The target was an HTH merR-type domain-containing protein from an Omnitrophica bacterium.

Target sequence: MQKGNLLTSQEIVRKFRITYQTLCHYTNIGLLNVTRKESNKRFYNERDIARRLKKIRQLREKDYSLKSILNEL

Starting nanobody, numbered sequentially along the chain: EVQLVESGGGLVQPGGSLRLSCAASGRITSDYTMGWFRQAPGQEREFVALISLRDGSTDYSDSAKGRFTISRDNAKNTVYLQMNSLKPEDTGVYFCAAANVLYMSRQYWGQGTQVTVSS

Co-folded model of the target and the binder:
């Protein structure tokens, strides 16, 4: 179980400099996980997202497709 | 580069409807997701709706769900936001946005179109 701050989608976009569109896409295809959904907001675990985004960036730099990256997470 | 031009904003009474349009030009591919964001004075810009250009899948904020519909014109790089049952709290500047979702930080914004819901 990962512990840390829960961040909204807007906070993730701001902190990690990812577009809202890409955050939504990565969530929809399973690269990123929503930790909690309350009313109108999705919440992400900060440490989990940081780890996953770091891995995604590394593999994208090696020209891995998003489908291939899903298999590596 | 991508350029986005919004249209369709205006003044409408509560309960009314508006349809926003966003015409995209430039290098747009099926890897883009387009959508709408809005900003009221003194508030942060907030997500409203997205549509994938690859498969047409959509996502909505809770405030938009059930009242707003995002769609696209298959013959043009144009997306629409049909807004029904408008409320004063929907008032704000509506921005069209586009991002290539293969990349984390590249996105394009339109100039915005004002929507005012007032009696």

All structures and binding effects described here were predicted by computation, and none was measured in a laboratory.

## Mutant 1: T33S/A98F

The nanobody's Thr33 in CDR1 rested against target Gln21, which Ala98 in CDR3 only grazed. On this prediction, T33S/A98F would make binding weaker. No reliable bound arrangement emerged, and either the lost methyl group or the added ring could have been responsible. The starting sequence remained the working design.

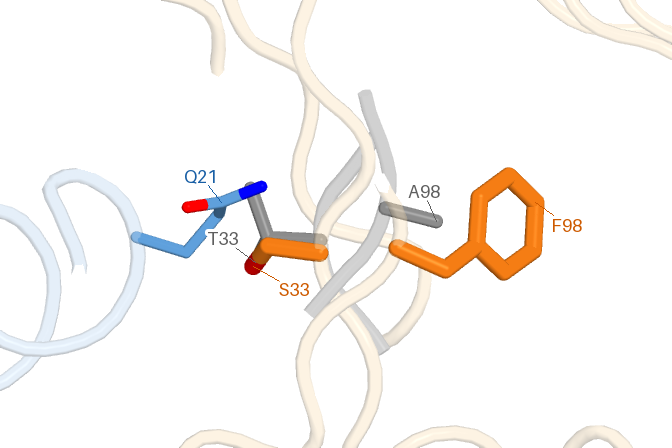
T33S/A98F near target Gln21, with old side chains in gray, new ones in orange and target residues in blue. Each close-up shows one of several predicted models, with close polar atoms joined by dashes; the text counts only contacts that most of the models share.

## Mutant 2: S105D

Ser105 in CDR3 made only glancing contact with target Arg17 and Thr19. For predicted binding to the target, S105D was beneficial. The aspartate formed a salt bridge with Arg17, and this charge pairing probably explained the gain. In the framework, the Tyr60 backbone also gained a hydrogen bond to target Asn40, as did Asp62 to target Ser39. This mutant became the working design.

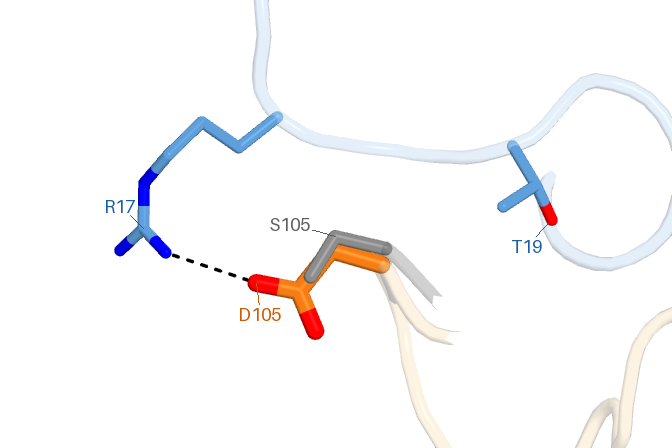
S105D beside target Arg17 and Thr19.

## Mutant 3: L50T/R106N

Leu50 in CDR2 lay against target Tyr20, Gln21 and Cys24, while Arg106 in CDR3 brushed target Thr19. The sequence containing L50T/R106N was predicted to bind the target more tightly.

Thr50 hydrogen-bonded to Gln21, whereas Asn106 still hardly reached Thr19. New hydrogen bonds also joined nanobody Asp59 to target Asn28, and the backbones of nanobody Ala97 and Val101 to target Gln21 and Tyr26, respectively. Some packing around target Thr19 and Gln21 was lost. A small polar residue may have suited the glutamine's amide better than leucine did, but the mutations were not tested separately. Both were carried forward.

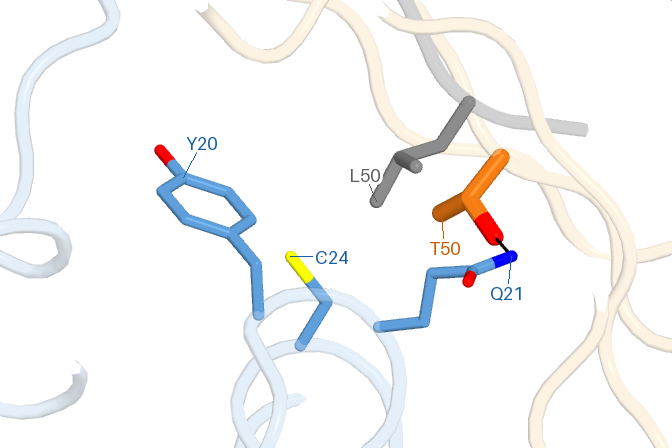
L50T with target Tyr20, Gln21 and Cys24.

## Mutant 4: A99Q/N106Q

In CDR3, Ala99 sat against target Gln21, and Asn106 lay at the edge of target Thr19. On this prediction, A99Q/N106Q would make binding much weaker. The complex could not be modelled with confidence. Both side chains grew, and crowding seemed likelier at the closely packed position 99, though the pair left that unresolved. Neither mutation was kept.

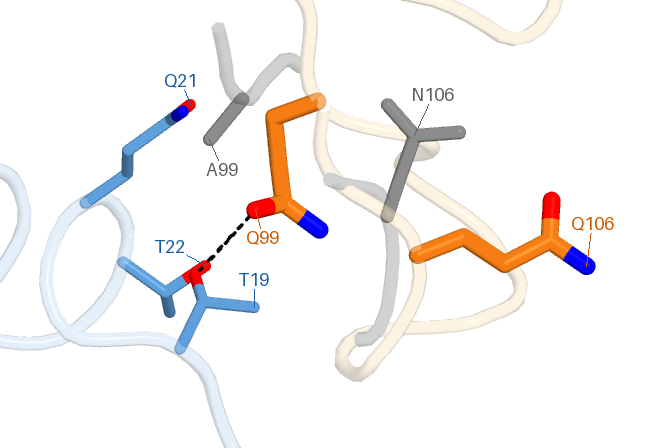
A99Q/N106Q near target Thr19, Gln21 and Thr22.

## Mutant 5: N100Y

Asn100 in CDR3 had only marginal contact with target Thr22. For computed binding, N100Y was very harmful, and it was dropped. No dependable placement on the target was found, and the old contact was too slight to explain the loss. The bulky ring may have disturbed the shape of the loop.

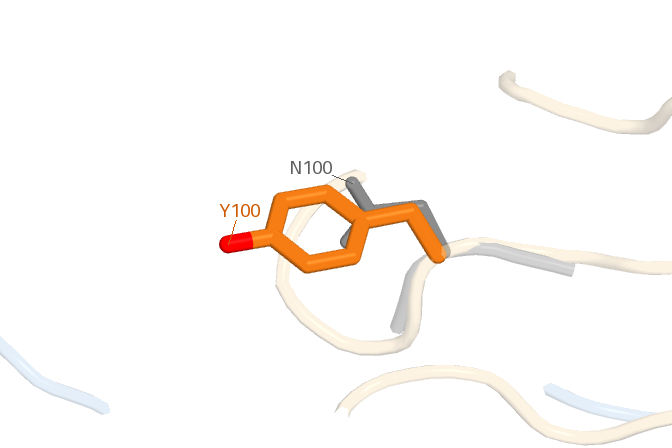
N100Y, with no target residue close enough to be drawn.

## Mutant 6: L102F/Q107S

Leu102 in CDR3 leaned on target Arg60 and Leu66, with its backbone hydrogen-bonded to Arg60. Gln107, in the same loop, touched target Thr19 and hydrogen-bonded to target Gln21. The sequence containing L102F/Q107S was predicted to bind far more loosely. Its bound position was uncertain. The ring might have fitted poorly, serine might have been too short to reach Gln21, or both. The working design was unchanged.

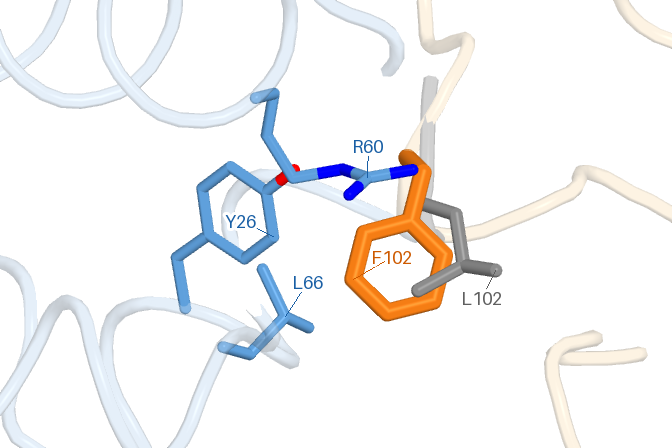
L102F laid onto the earlier design's pose, with target Tyr26, Arg60 and Leu66.

## Mutant 7: A99D/M104A

Ala99 contacted target Gln21, while Met104, also in CDR3, nestled among target Ile18, Tyr26, Leu53, Ile56 and Arg57 and shared a backbone-to-backbone hydrogen bond with target Thr19. On this prediction, A99D/M104A would greatly weaken binding. No trustworthy complex resulted. Alanine would presumably leave a largely hydrophobic pocket unfilled, and aspartate would bring charge into a close contact, but their effects could not be separated. Both were discarded.

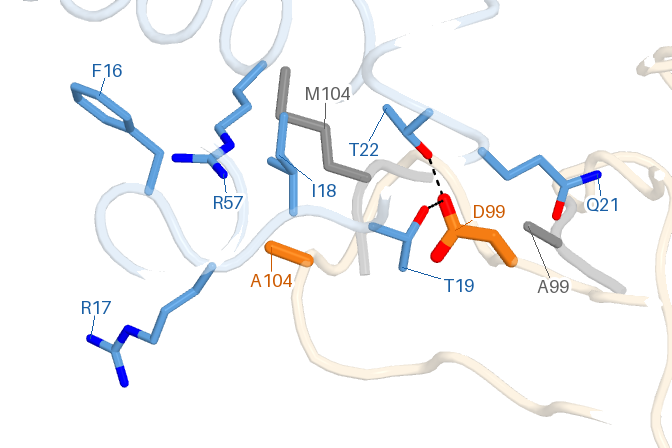
A99D/M104A among target Phe16, Arg17, Ile18, Thr19, Gln21, Thr22 and Arg57.

## Mutant 8: A99S

This mutation added a hydroxyl to CDR3's Ala99, whose methyl group lay against target Gln21. For modelled binding to the target, A99S was beneficial. Ser99 made a hydrogen bond to target Thr19 in place of that packing. Serine was probably small enough to fit while offering a partner to its polar surroundings. The mutation joined the working design.

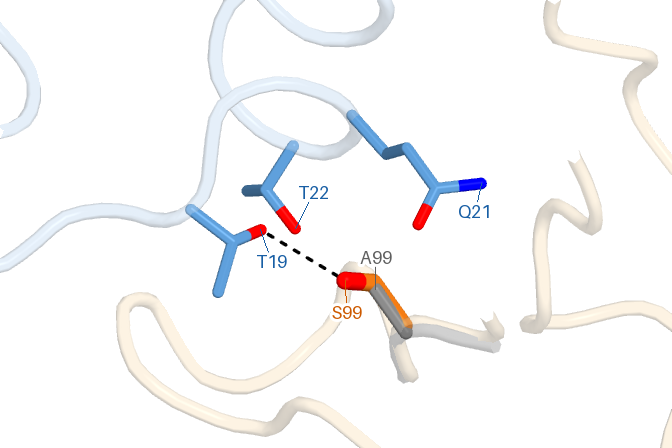
A99S beside target Thr19, Gln21 and Thr22.

## Mutant 9: S99R

The nanobody's newly adopted Ser99 hydrogen-bonded to target Thr19. The sequence containing S99R was expected to bind the target much more loosely. It had no convincing bound structure. A long, positively charged side chain probably could not be accommodated where alanine and serine had fitted, and Ser99 stayed.

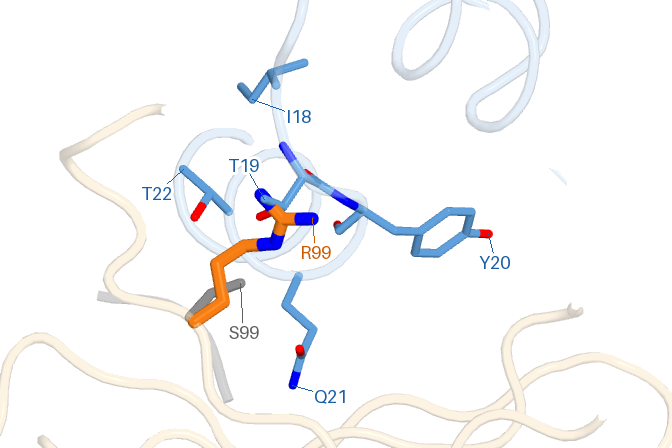
S99R laid onto the earlier design's pose, with target Ile18, Thr19, Tyr20, Gln21 and Thr22.

## Mutant 10: A98H

Ala98 in CDR3 only skimmed target Gln21. On this prediction, A98H would make binding far weaker. Histidine made no closer contact. Nanobody Ser99 gained packing on Gln21 and a hydrogen bond to target Thr22, but the hydrogen bonds from nanobody Thr50, Asp59 and Asp62 to target Gln21, Asn28 and the Asn40 backbone, respectively, disappeared. The larger residue seemed to unsettle the wider interface, and it was not kept.

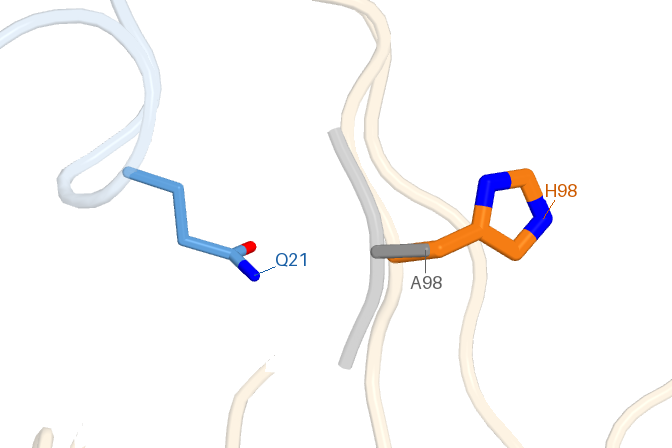
A98H near target Gln21.

## Mutant 11: T50L/D105S

These mutations restored starting residues at Thr50 in CDR2, which hydrogen-bonded to target Gln21, and Asp105 in CDR3, which formed a salt bridge with target Arg17. For predicted binding, T50L/D105S was harmful.

Leu50 rested on target Gln21 and Cys24, and Ser105 scarcely reached target Arg17 and Thr19. Nanobody Ser99 and Val101 gained packing, but Asp59 and the Ala97 backbone lost their hydrogen bonds to the target. This suggested that the polar contacts were worth more than the packing, without showing each position's share. The working design retained Thr50 and Asp105.

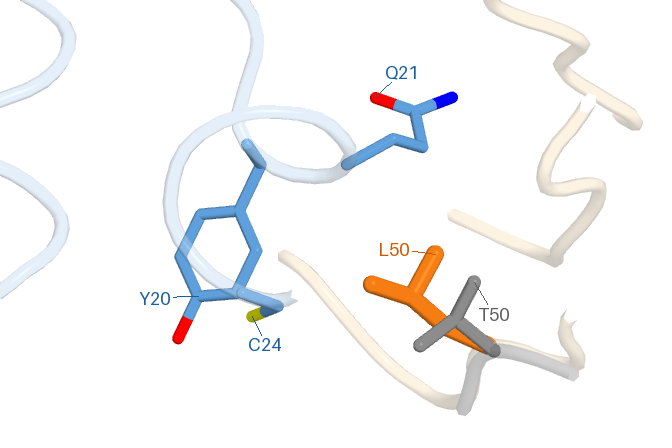
T50L with target Tyr20, Gln21 and Cys24.

## Mutant 12: D105E

Asp105 in CDR3 lay against target Arg17 and paired with its charge. The sequence containing D105E was predicted to bind with essentially unchanged tightness. The longer glutamate preserved those contacts and added a salt bridge to target Arg57. Its extra flexibility may have offset that addition, and either acid appeared to serve. Asp105 was left in place.

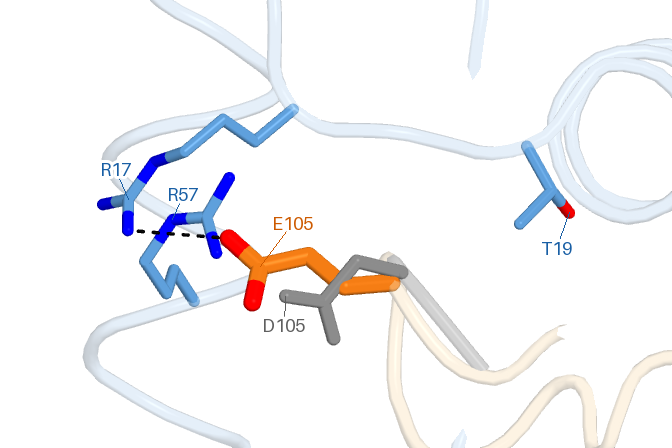
D105E with target Arg17, Thr19 and Arg57.

## Mutant 13: S99D

Here a carboxylate replaced the hydroxyl of nanobody Ser99, the hydrogen-bond partner of target Thr19. On this prediction, S99D would make binding much weaker. The mutant could not be reliably placed on the target and was set aside. Aspartate can accept hydrogen bonds, but its greater size and the cost of burying a charge probably counted against it. Asp99 alone might therefore have been enough to account for the loss with A99D/M104A.

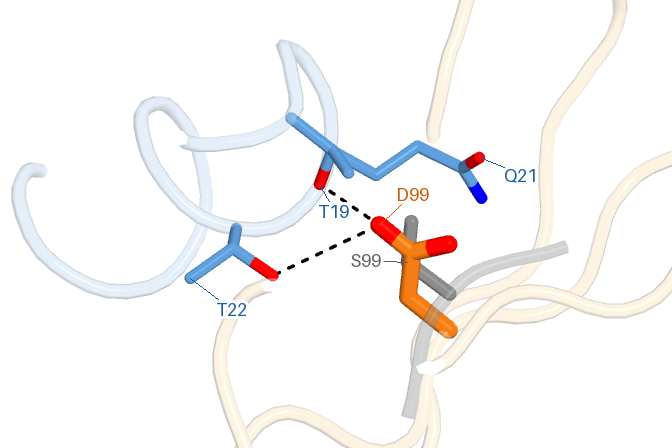
S99D beside target Thr19, Gln21 and Thr22.

## Mutant 14: T33W/S99F

In the working design, Thr33 in CDR1 hydrogen-bonded to target Gln21, and Ser99 in CDR3 to target Thr19. For computed binding to the target, T33W/S99F was severely harmful. No well-defined complex was obtained. Each mutation exchanged a small hydroxyl-bearing residue for a large aromatic one, so either could have crowded this polar patch. Neither was carried forward.

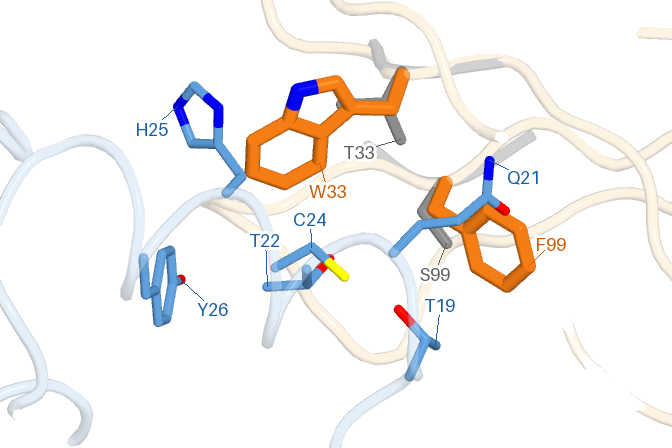
T33W/S99F laid onto the earlier design's pose, with target Thr19, Gln21, Thr22, Cys24, His25 and Tyr26.

## Mutant 15: A98V

Ala98, at the base of CDR3, made only faint contact with target Gln21. The sequence containing A98V was predicted to bind more loosely. Valine touched Gln21 just as lightly. Nanobody Ser99 gained packing and a hydrogen bond with that glutamine, while framework Asp62 lost its hydrogen bond to the backbone of target Asn40. As with histidine, added bulk seemed to act indirectly, perhaps by shifting how the nanobody sat. Ala98 was retained.

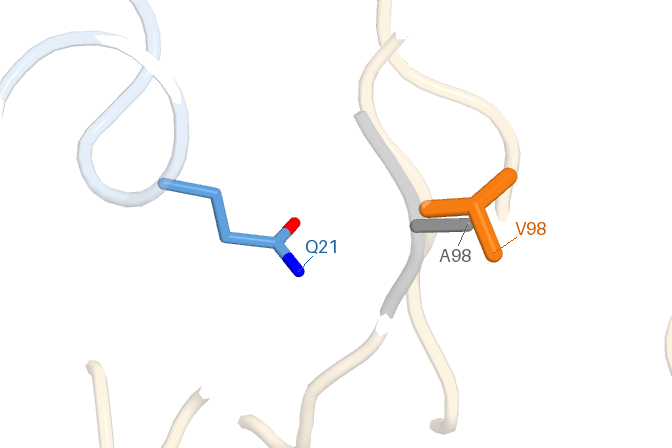
A98V near target Gln21.

## Mutant 16: Q107L

Gln107 in CDR3 lay against target Thr19 and hydrogen-bonded to target Gln21. On this prediction, Q107L would make binding far weaker. Leucine kept the Thr19 contact but had no side-chain group for hydrogen bonding. Nanobody Thr50 and Asp62 also lost their hydrogen bonds to target Gln21 and Asn40, and Asp105 lost its salt bridge to target Arg17. New contacts from nanobody Ser99 and Tyr103 apparently did not compensate. The amide likely supported a wider polar network, and Gln107 stayed.

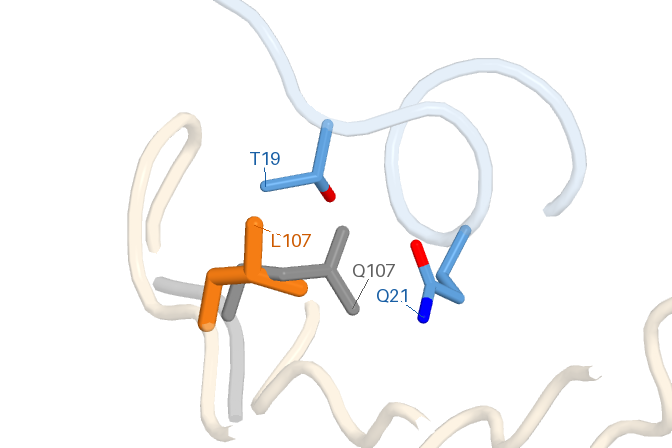
Q107L beside target Thr19 and Gln21.

## Mutant 17: L102F

Leu102, the CDR3 residue against target Arg60 and Leu66, was now mutated alone. For predicted binding, L102F was very harmful. Phenylalanine touched the same residues, but the backbone hydrogen bond to Arg60 was gone. Nanobody Thr50, Asp59 and Asp62 also lost hydrogen bonds, although Ser99 gained contacts with target Gln21 and Thr22. The rigid ring may have displaced the loop, which could also explain the result for L102F/Q107S. The mutation was not adopted.

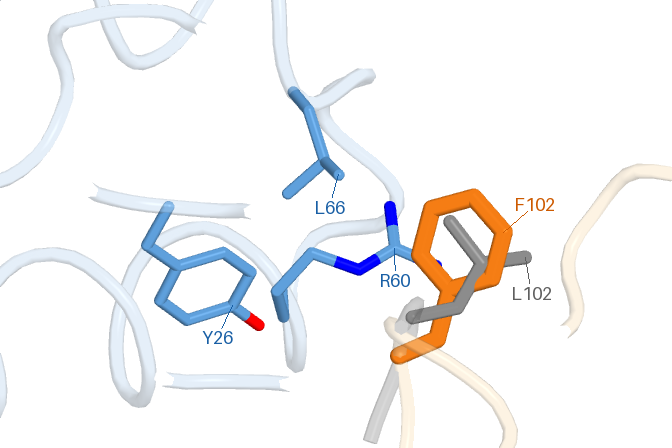
L102F with target Tyr26, Arg60 and Leu66.

## The final design

The best design was mutant 8, which carried L50T/A99S/S105D/R106N and was predicted to bind far better than the starting nanobody. Its interface was modelled with confidence.

Final sequence: EVQLVESGGGLVQPGGSLRLSCAASGRITSDYTMGWFRQAPGQEREFVATISLRDGSTDYSDSAKGRFTISRDNAKNTVYLQMNSLKPEDTGVYFCAASNVLYMDNQYWGQGTQVTVSS

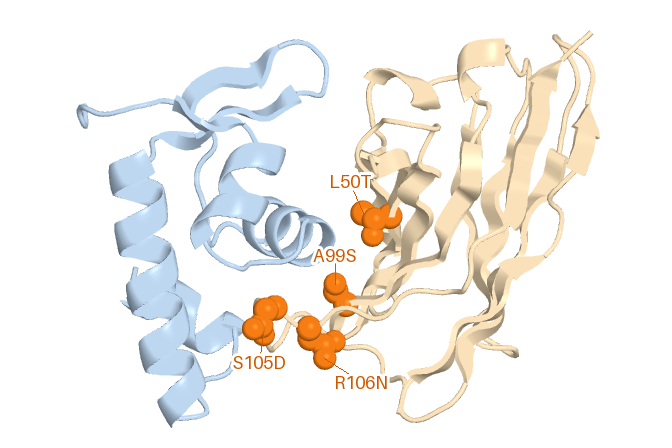
The whole final complex, with the target in pale blue, the nanobody in pale orange and side chains that differ from the start as orange spheres.

## What the target wanted from a binder

The predictions favored a close-fitting polar network around target Thr19 and Gln21, supplied by the small hydroxyl-bearing nanobody residues Thr33, Thr50 and Ser99 and the amide of Gln107. Single mutations supported this at positions 99 and 107, whereas 33 and 50 were only changed alongside others. They also favored an acidic residue at 105, aspartate or glutamate, facing target Arg17.

Hydrophobic contact in the modelled complex came from Met104 in the pocket around target Ile18, Tyr26, Leu53 and Ile56, from Leu102 against target Leu66, and from framework Phe37 and Phe47 on target Tyr20. Framework Glu44 and Asp59 paired with target Arg14 and Arg42. Of these nanobody residues, only Leu102 was tested alone, so the other roles were inferred from the structure.

The predictions argued against large or charged residues at nanobody position 99, enlarging Ala98, tyrosine at 100, phenylalanine at 102 and leucine at 107. Light contact with the target did not mean there was room to fill, and the favored changes added polar partners with little or no extra bulk.